Nanobody design against a viral type-2 restriction enzyme

The target is a viral protein listed as a type-2 restriction enzyme, and the sequence used here may be only one domain of it.

Target sequence: MVKTMTIDEAAKYLRENGVKISKETLSDGIQAEKLPFGVCIETGRSRVFMIFKRLVDKWLEEREEL

The binder is a 121-residue nanobody (VHH), numbered sequentially along its chain, as is the target.

Starting design: EVQLVESGGGLVQPGGSLRLSCAASGRTDGILWTGWFRQAPGKGRELVASIESDNGNTYYPDSVEGRFTISRDNAKRMVYLQMNSLRAEDTAVYYCAALRLLPSDKLRFYWGQGTQVTVSS

Predicted starting complex, target first:
């Protein structure tokens, strides 16, 4: 089972883990495929995001490299 | 790789029904999400239905809500789109798409070739 997060949840989670990122920057980064832990699905006039907590955790872990 | 093949498109009269099928083959482990998109000539591609693999949650935009139903048969690796009460504005090429989480933990979309649906009297 792969747990997902909303943009709001992911921004909060990232902040709690030391990464200050606005919801707008997070959304734009996922849509532009610059952030590897989510995807953007356009639904007509809006955007739907799927952000995967395990991939967020992996990305955070990789940022702590020596 | 994942290969997606749509079928079931055709010509149908207004008010009619059509069922599209999407057969997935190849490396289908790790598919997290499957959806149907449509694209009319000169217009952008529009998501019309999706289903999440783990929880079965579905999504429909207002334009098709109550008329279109996405369903799946995991044993047959099939996803279906039941389209009822069809209208001329539903005329488009319909594409099946899947989001897969690769063993490398990378996310990848796969797309079918599309199937034409034409609603005309």
């Amino acid at each position: 089972m792969v747990k997902t997060m909303t943009i709001d949840e992911a921004a909060k989670y990232l902040r709690e883990n030391g990464v200050k990122i606005s919801k707008e920057t997070l959304s734009d980064g996922i849509q532009a495929e610059k952030l590897p832990f989510g995807v953007c699905i356009e639904t007509g006039r809006s955007r739907v995001f799927m952000i995967f907590k395990r991939l967020v955790d992996k990305w955070l872990e990789e940022r702590e490299e020596l | 790789e994942v290969q997606l093949v749509e079928s079931g498109g055709g010509l149908v009269q207004p008010g009619g029904s059509l069922r599209l099928s999407c057969a997935a083959s190849g490396r289908t482990d790790g598919i997290l999400w499957t959806g149907w998109f449509r694209q009319a000539p000169g217009k952008g591609r529009e998501l019309v239905a999706s289903i999440e693999s783990d929880n079965g949650n579905t999504y429909y935009p207002d334009s098709v809500e109550g008329r279109f139903t996405i369903s799946r048969d995991n044993a047959k690796r099939m996803v279906y789109l039941q389209m009822n009460s069809l209208r001329a504005e539903d005329t488009a090429v319909y594409y099946c798409a899947a989001l897969r989480l690769l063993p490398s933990d990378k996310l990848r979309f796969y797309w079918g070739q599309g199937t034409q649906v034409t609603v005309s009297s």

The site on the target spans strand residues G38, V39, I41, T43, V48 and M50, loop residues M1 to T4, P36, F37 and F52, and helix residues R54, L55 and K58. All structures and outcomes below are computed predictions, judged at the interface, and none is a measurement. Each step mutates the best design so far and is compared with it. Mutations are always in the binder.

1. Y59D changes a CDR2 tyrosine that rests against target T43. The variant underperforms the starting design in silico and is dropped. D59 makes no stable contact with the target, probably because a short, charged side chain cannot cover the surface that the ring did.

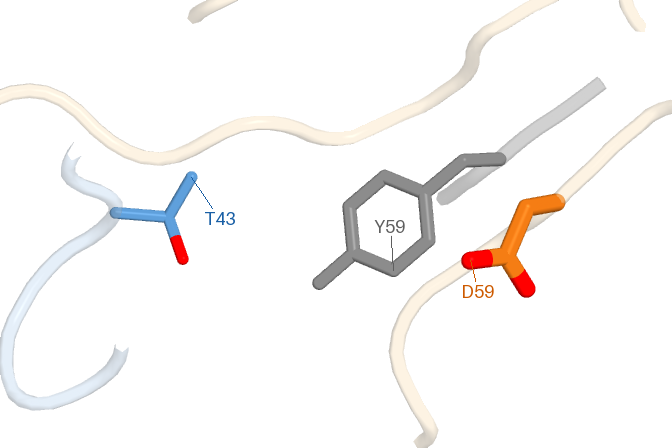
Y59D beside target T43, with the old side chain in gray, the new one in orange and target residues in blue. Dashes in these pictures mark polar contacts in a single prediction; the text counts only contacts that most of the models share.

2. W33V replaces the CDR1 tryptophan lying across target I41 and M50. In silico, it underperforms. V33 keeps target M50 but loses I41, and although binder framework residues E46 and L47 pick up target T43 and I41, this does not compensate. Valine seems too small to span both hydrophobic side chains.

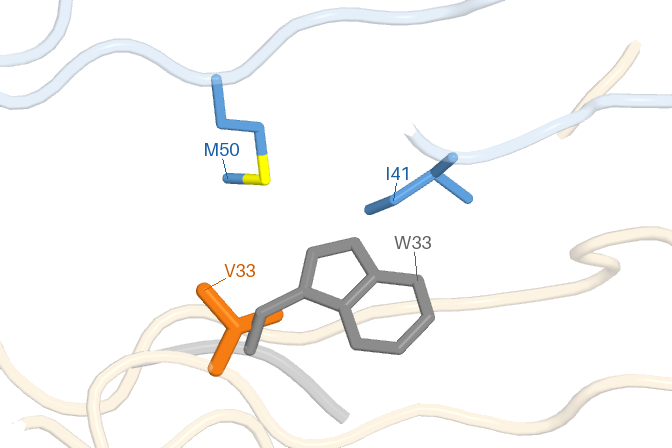
W33V with target I41 and M50.

3. L32M/L107V alters a CDR1 leucine touching target V2 and F52, and a CDR3 leucine touching target G38, V39, F52 and L55. The pair performs about level with the starting design, which is retained. M32 adds target M1, while V107 gives up target G38 and L55. Binder D54 also gains hydrogen bonds to target T4, so gains and losses may cancel.

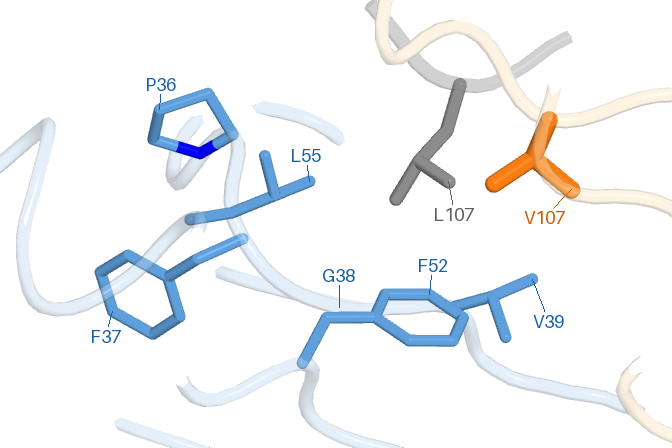
L107V among target P36, F37, G38, V39, F52 and L55.

4. L101P/D105H changes two CDR3 residues that contact target L55, with D105 also forming salt bridges to target R54 and K58. This variant underperforms by a wide margin in silico. No reliable binding pose emerges. Histidine removes the negative charge and proline may distort the loop, but the two effects cannot be separated.

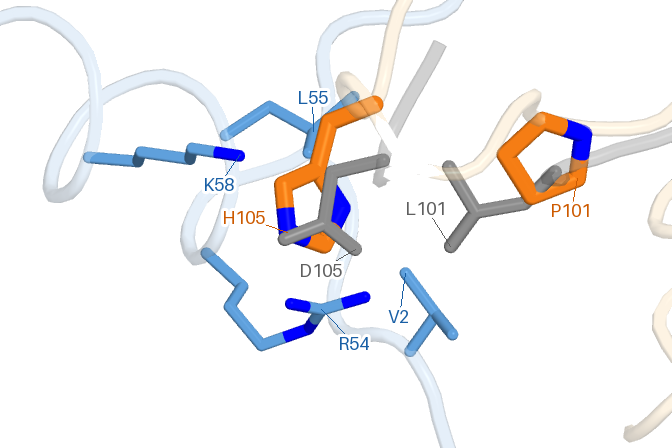
L101P/D105H laid onto the earlier design's pose, with target V2, R54, L55 and K58.

5. F109Y adds a hydroxyl to the CDR3 ring that sits on target V39 and I41. The mutant underperforms in silico, and its placement on the target is uncertain. There are no dependable contacts to explain the result, though a hydroxyl could be costly to bury against aliphatic side chains.

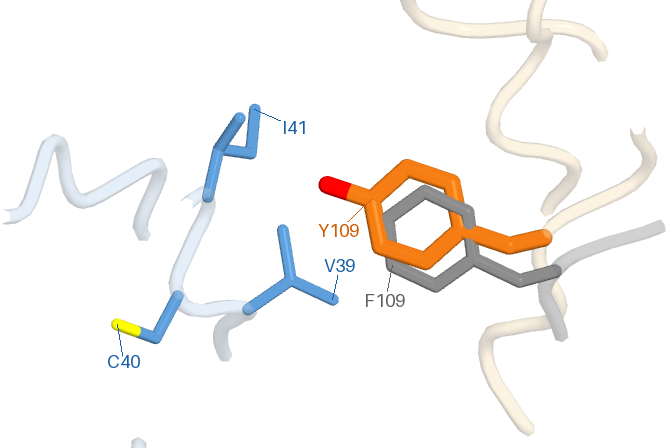
F109Y near target V39, C40 and I41.

6. L107F puts an aromatic ring in place of the CDR3 leucine that meets target G38, V39, F52 and L55. It outperforms the starting design in silico and becomes the best design so far. F107 keeps those partners and adds target F37, suggesting that the ring fills this hydrophobic patch more completely. Elsewhere, binder L47 gains a backbone-to-backbone hydrogen bond with target T43, and binder L101 loses target L55.

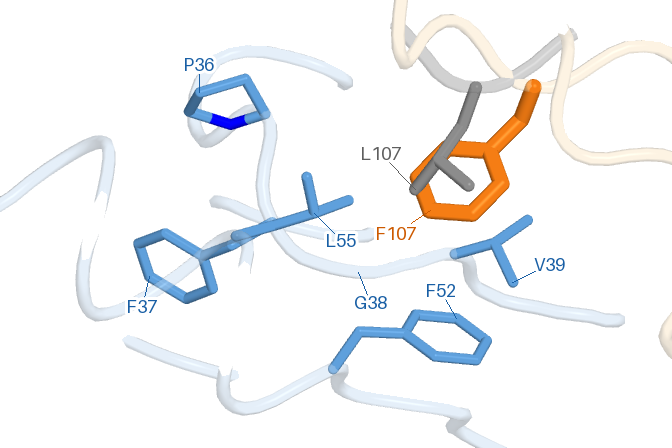
L107F among target P36, F37, G38, V39, F52 and L55.

7. D105Q/F107Q substitutes glutamine for both the aspartate paired with target R54 and K58 and the ring in the patch around target F52. The result is severe underperformance in silico. The variant cannot be placed on the target with confidence. Losing the charge, making the patch contact polar, or both could be responsible.

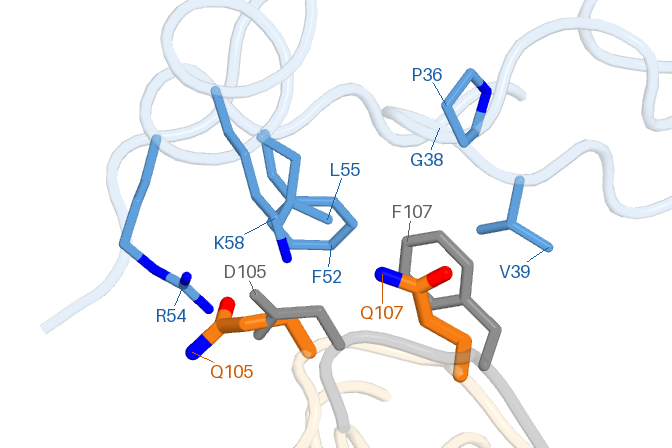
D105Q/F107Q laid onto the earlier design's pose, with target P36, G38, V39, F52, R54, L55 and K58.

8. E52L/F109L changes a CDR2 glutamate lying against target M50 and the phenylalanine on target V39 and I41. Together they underperform heavily in silico. The pose shifts: L52 now meets target T4, L109 retains only target I41, and binder L47 and Y59 both leave target T43. The smaller residue at 109 may anchor the strand less well, but neither mutation is tested alone.

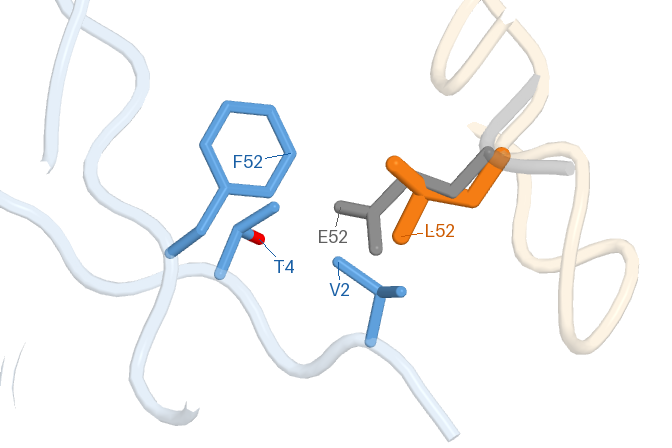
E52L with target V2, T4 and F52, the old binder laid onto the new pose.

9. Y59T/F109Y alters the tyrosine on target T43 and the phenylalanine on target V39 and I41. In silico, the combination underperforms badly. T59 only grazes target V48, Y109 only brushes target C40 and I41, and binder L47 loses its backbone hydrogen bond. F109Y was already unfavorable in step 5, and removing the ring at 59 may add to the cost.

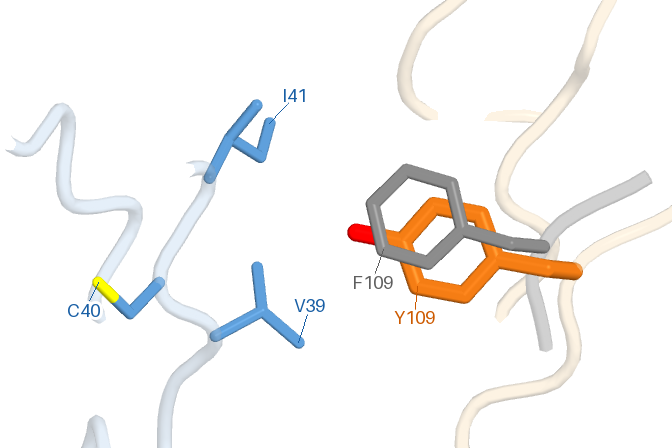
Y109 from the F109Y mutation, with target V39, C40 and I41.

10. E52L/Y59W replaces two CDR2 residues, the glutamate against target M50 and the tyrosine against target T43. This pair outperforms the L107F design in silico, and both mutations are carried forward. L52 contacts target T4 as well as M50, and W59 extends across target T43 and V48. Broader nonpolar coverage is the likely reason, although the credit cannot be divided. E52L also appeared in step 8, so its effect there may have been outweighed by F109L.

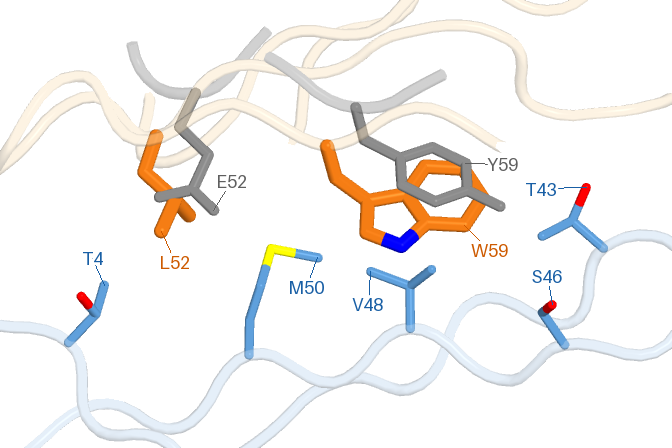
E52L/Y59W with target T4, T43, S46, V48 and M50.

11. D105Q, now alone, neutralizes the CDR3 aspartate that pairs with target R54 and K58 and touches L55. It strongly underperforms the best design so far in silico. Q105 manages only a hydrogen bond to target K58, and binder L32, L47 and L52 lose packing contacts. A neutral amide appears to be a poor substitute for a carboxylate facing these basic residues, which could also account for much of step 7.

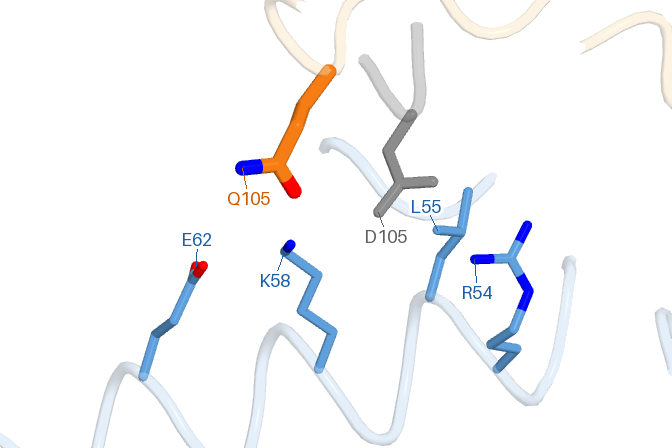
D105Q facing target R54, L55, K58 and E62.

12. F109Q exchanges the CDR3 ring on target V39 and I41 for a flexible, polar side chain. Underperformance in silico is large. Q109 makes only glancing contact with target V39, C40 and I41, while binder L47 leaves target T43 and binder L52 leaves target M50. The ring seems to help seat the neighboring parts of the interface.

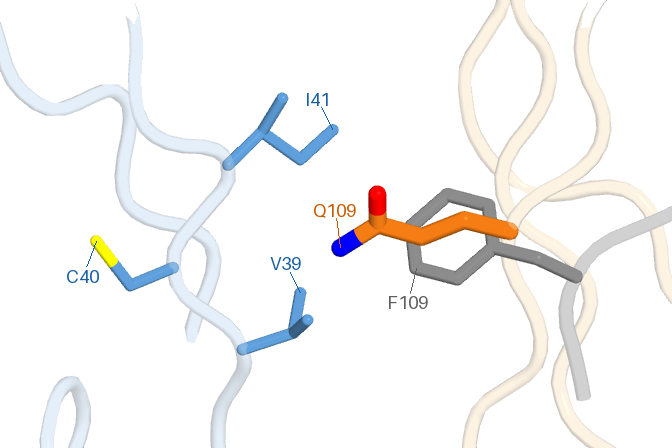
F109Q beside target V39, C40 and I41.

13. S53L/F109W changes a CDR2 serine that scarcely reaches target M1 and the phenylalanine on target V39 and I41. The variant outperforms in silico and takes over as the best design so far. W109 holds the same partners, binder L47 gains target I41, and L53 has no consistent target contact. The larger ring is therefore the more plausible contributor, but an indirect effect of L53 is not excluded.

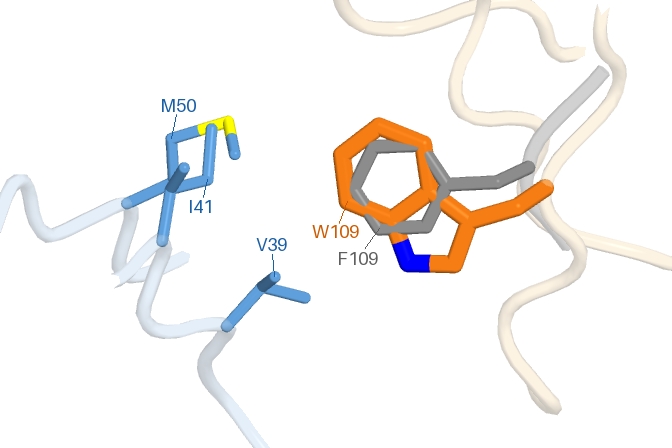
F109W with target V39, I41 and M50.

14. F107I swaps the CDR3 ring contacting target F37, G38, V39, F52 and L55 for a branched aliphatic side chain. It underperforms in silico. I107 no longer reaches target F37 or G38, and new contacts from binder L101 to target V2 and R54 do not make up the difference. As in step 6, the patch seems better matched by a broad, flat ring.

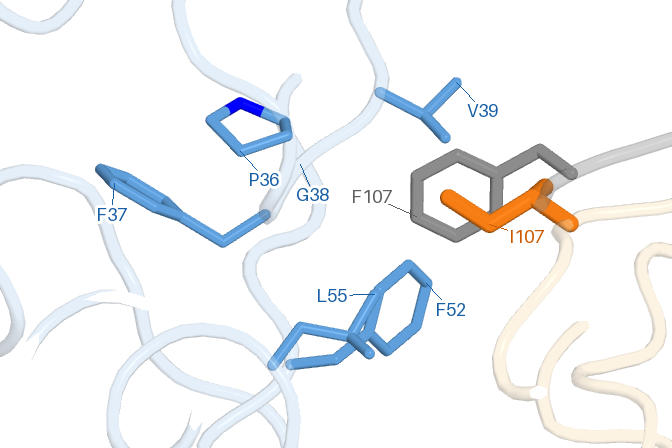
F107I among target P36, F37, G38, V39, F52 and L55.

15. D54E/D105W changes two aspartates. D54 in CDR2 lies against target K3 and T4 and hydrogen-bonds to the T4 side chain and backbone, while D105 pairs with target R54 and K58. The double mutant markedly underperforms in silico. E54 keeps the hydrogen bonds and contacts target M1 to K3, whereas W105 lies against target R54, L55 and K58 without salt bridges. Given step 11, the lost charge is the likelier cause.

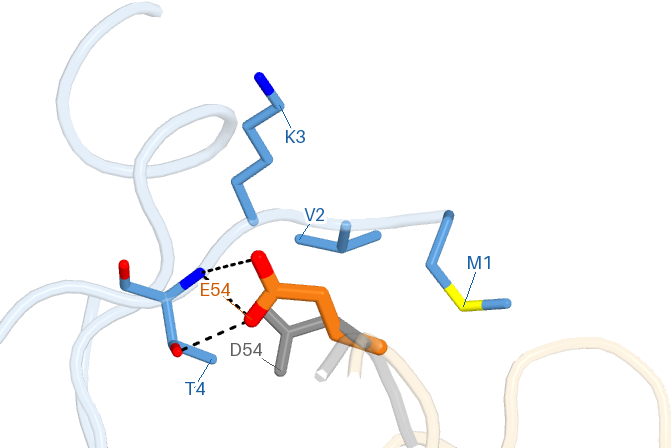
D54E alongside target M1, V2, K3 and T4.

16. L52K introduces a positive charge at the CDR2 leucine that contacts target T4 and M50. The lysine variant underperforms in silico. K52 is only loosely in touch with either residue, and binder L32, F37 and L47 lose packing contacts. This spot probably suits a nonpolar side chain better than a long, charged one.

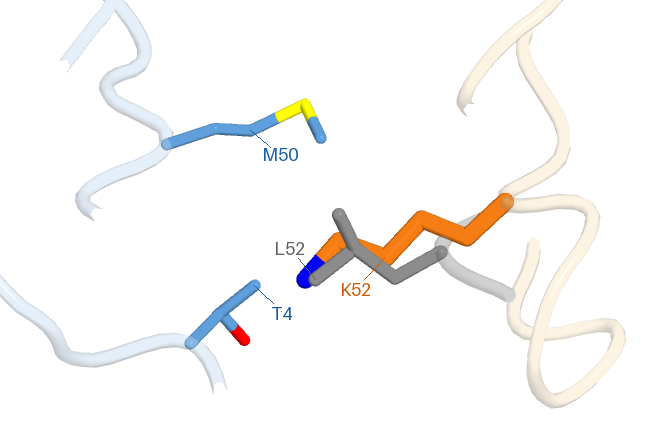
L52K near target T4 and M50.

17. D54N/L99F alters the aspartate hydrogen-bonded to target T4 and a CDR3 leucine nestled against target V39, M50 and F52. In silico, this design underperforms sharply. Its pose is too uncertain to assign contacts, so the structure does not show which mutation is responsible.

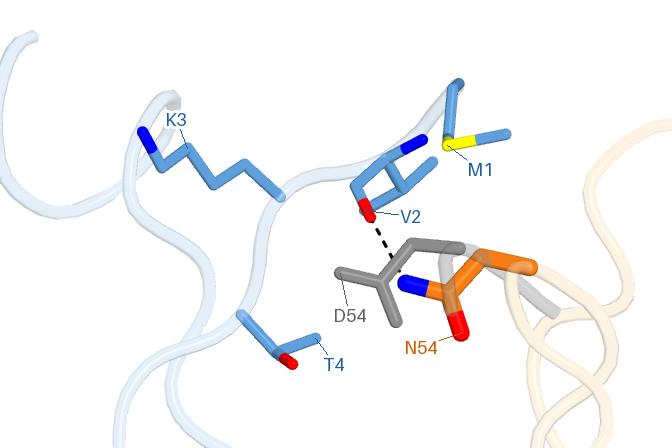
D54N with target M1, V2, K3 and T4.

18. L101N/F107L changes the CDR3 leucine on target L55 and returns position 107, whose ring spans target F37, G38, V39, F52 and L55, to its starting residue. The pair underperforms substantially in silico. N101 trades packing for a hydrogen bond to target R54, L107 loses target F37, and binder L52 loses target M50. Undoing the gain of step 6 probably explains part of the drop, and a polar residue at 101 may explain more.

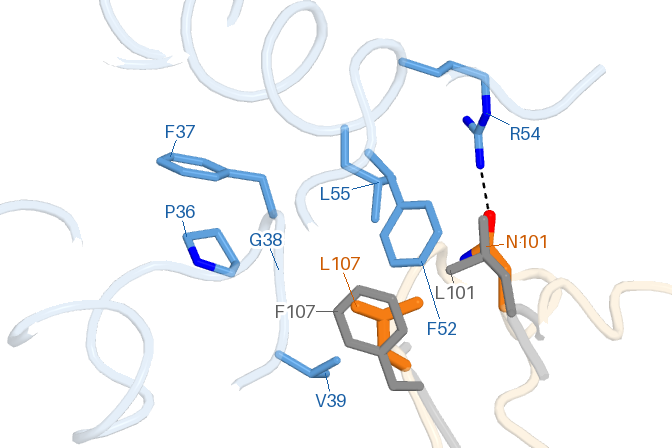
L101N/F107L with target P36, F37, G38, V39, F52, R54 and L55.

19. L99F, by itself, enlarges the CDR3 leucine that meets target V39, M50 and F52. It underperforms by a large margin in silico. F99 loses target M50, and binder F107 loses target V39, which suggests crowding between the rings. This mutation could be enough to explain step 17, leaving the effect of D54N unknown.

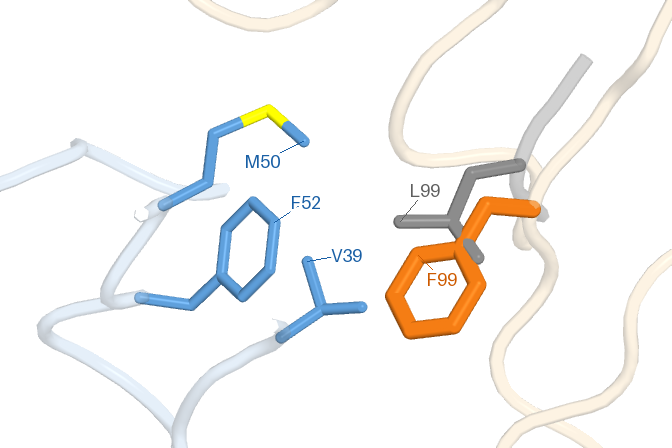
L99F among target V39, M50 and F52.

The best design overall comes from step 13 and carries E52L/S53L/Y59W/L107F/F109W. It far outperforms the starting design in silico, and its interface is predicted with confidence.

Final design: EVQLVESGGGLVQPGGSLRLSCAASGRTDGILWTGWFRQAPGKGRELVASILLDNGNTWYPDSVEGRFTISRDNAKRMVYLQMNSLRAEDTAVYYCAALRLLPSDKFRWYWGQGTQVTVSS

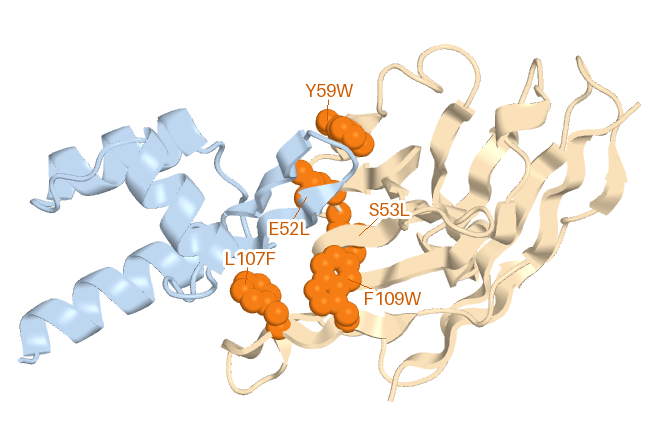
The whole final complex, with the target in pale blue, the binder in pale orange and side chains that differ from the start as orange spheres.

For this target, the predictions favor broad hydrophobic coverage of the strands together with an acidic residue facing the helix. In the binder's CDR3, that means phenylalanine at 107 for the patch around target F37, V39, F52 and L55, tryptophan or phenylalanine at 109 over target V39 and I41, and aspartate at 105 opposite target R54 and K58. Position 99 does better with leucine than with a ring, so more bulk is not favored everywhere.

In the other binder loops, the predictions favor tryptophan at 33 across target I41 and M50, a large aromatic at 59 near target T43 and V48, and leucine at 52 against target T4 and M50. Binder L32, F37, L47, D54 and L101 complete the modelled interface, but none was mutated alone, so their requirements are less certain. The changes to avoid are removing the charge at 105, shrinking the rings at 33, 59, 107 or 109, putting tyrosine or glutamine at 109 or lysine at 52, and crowding position 99.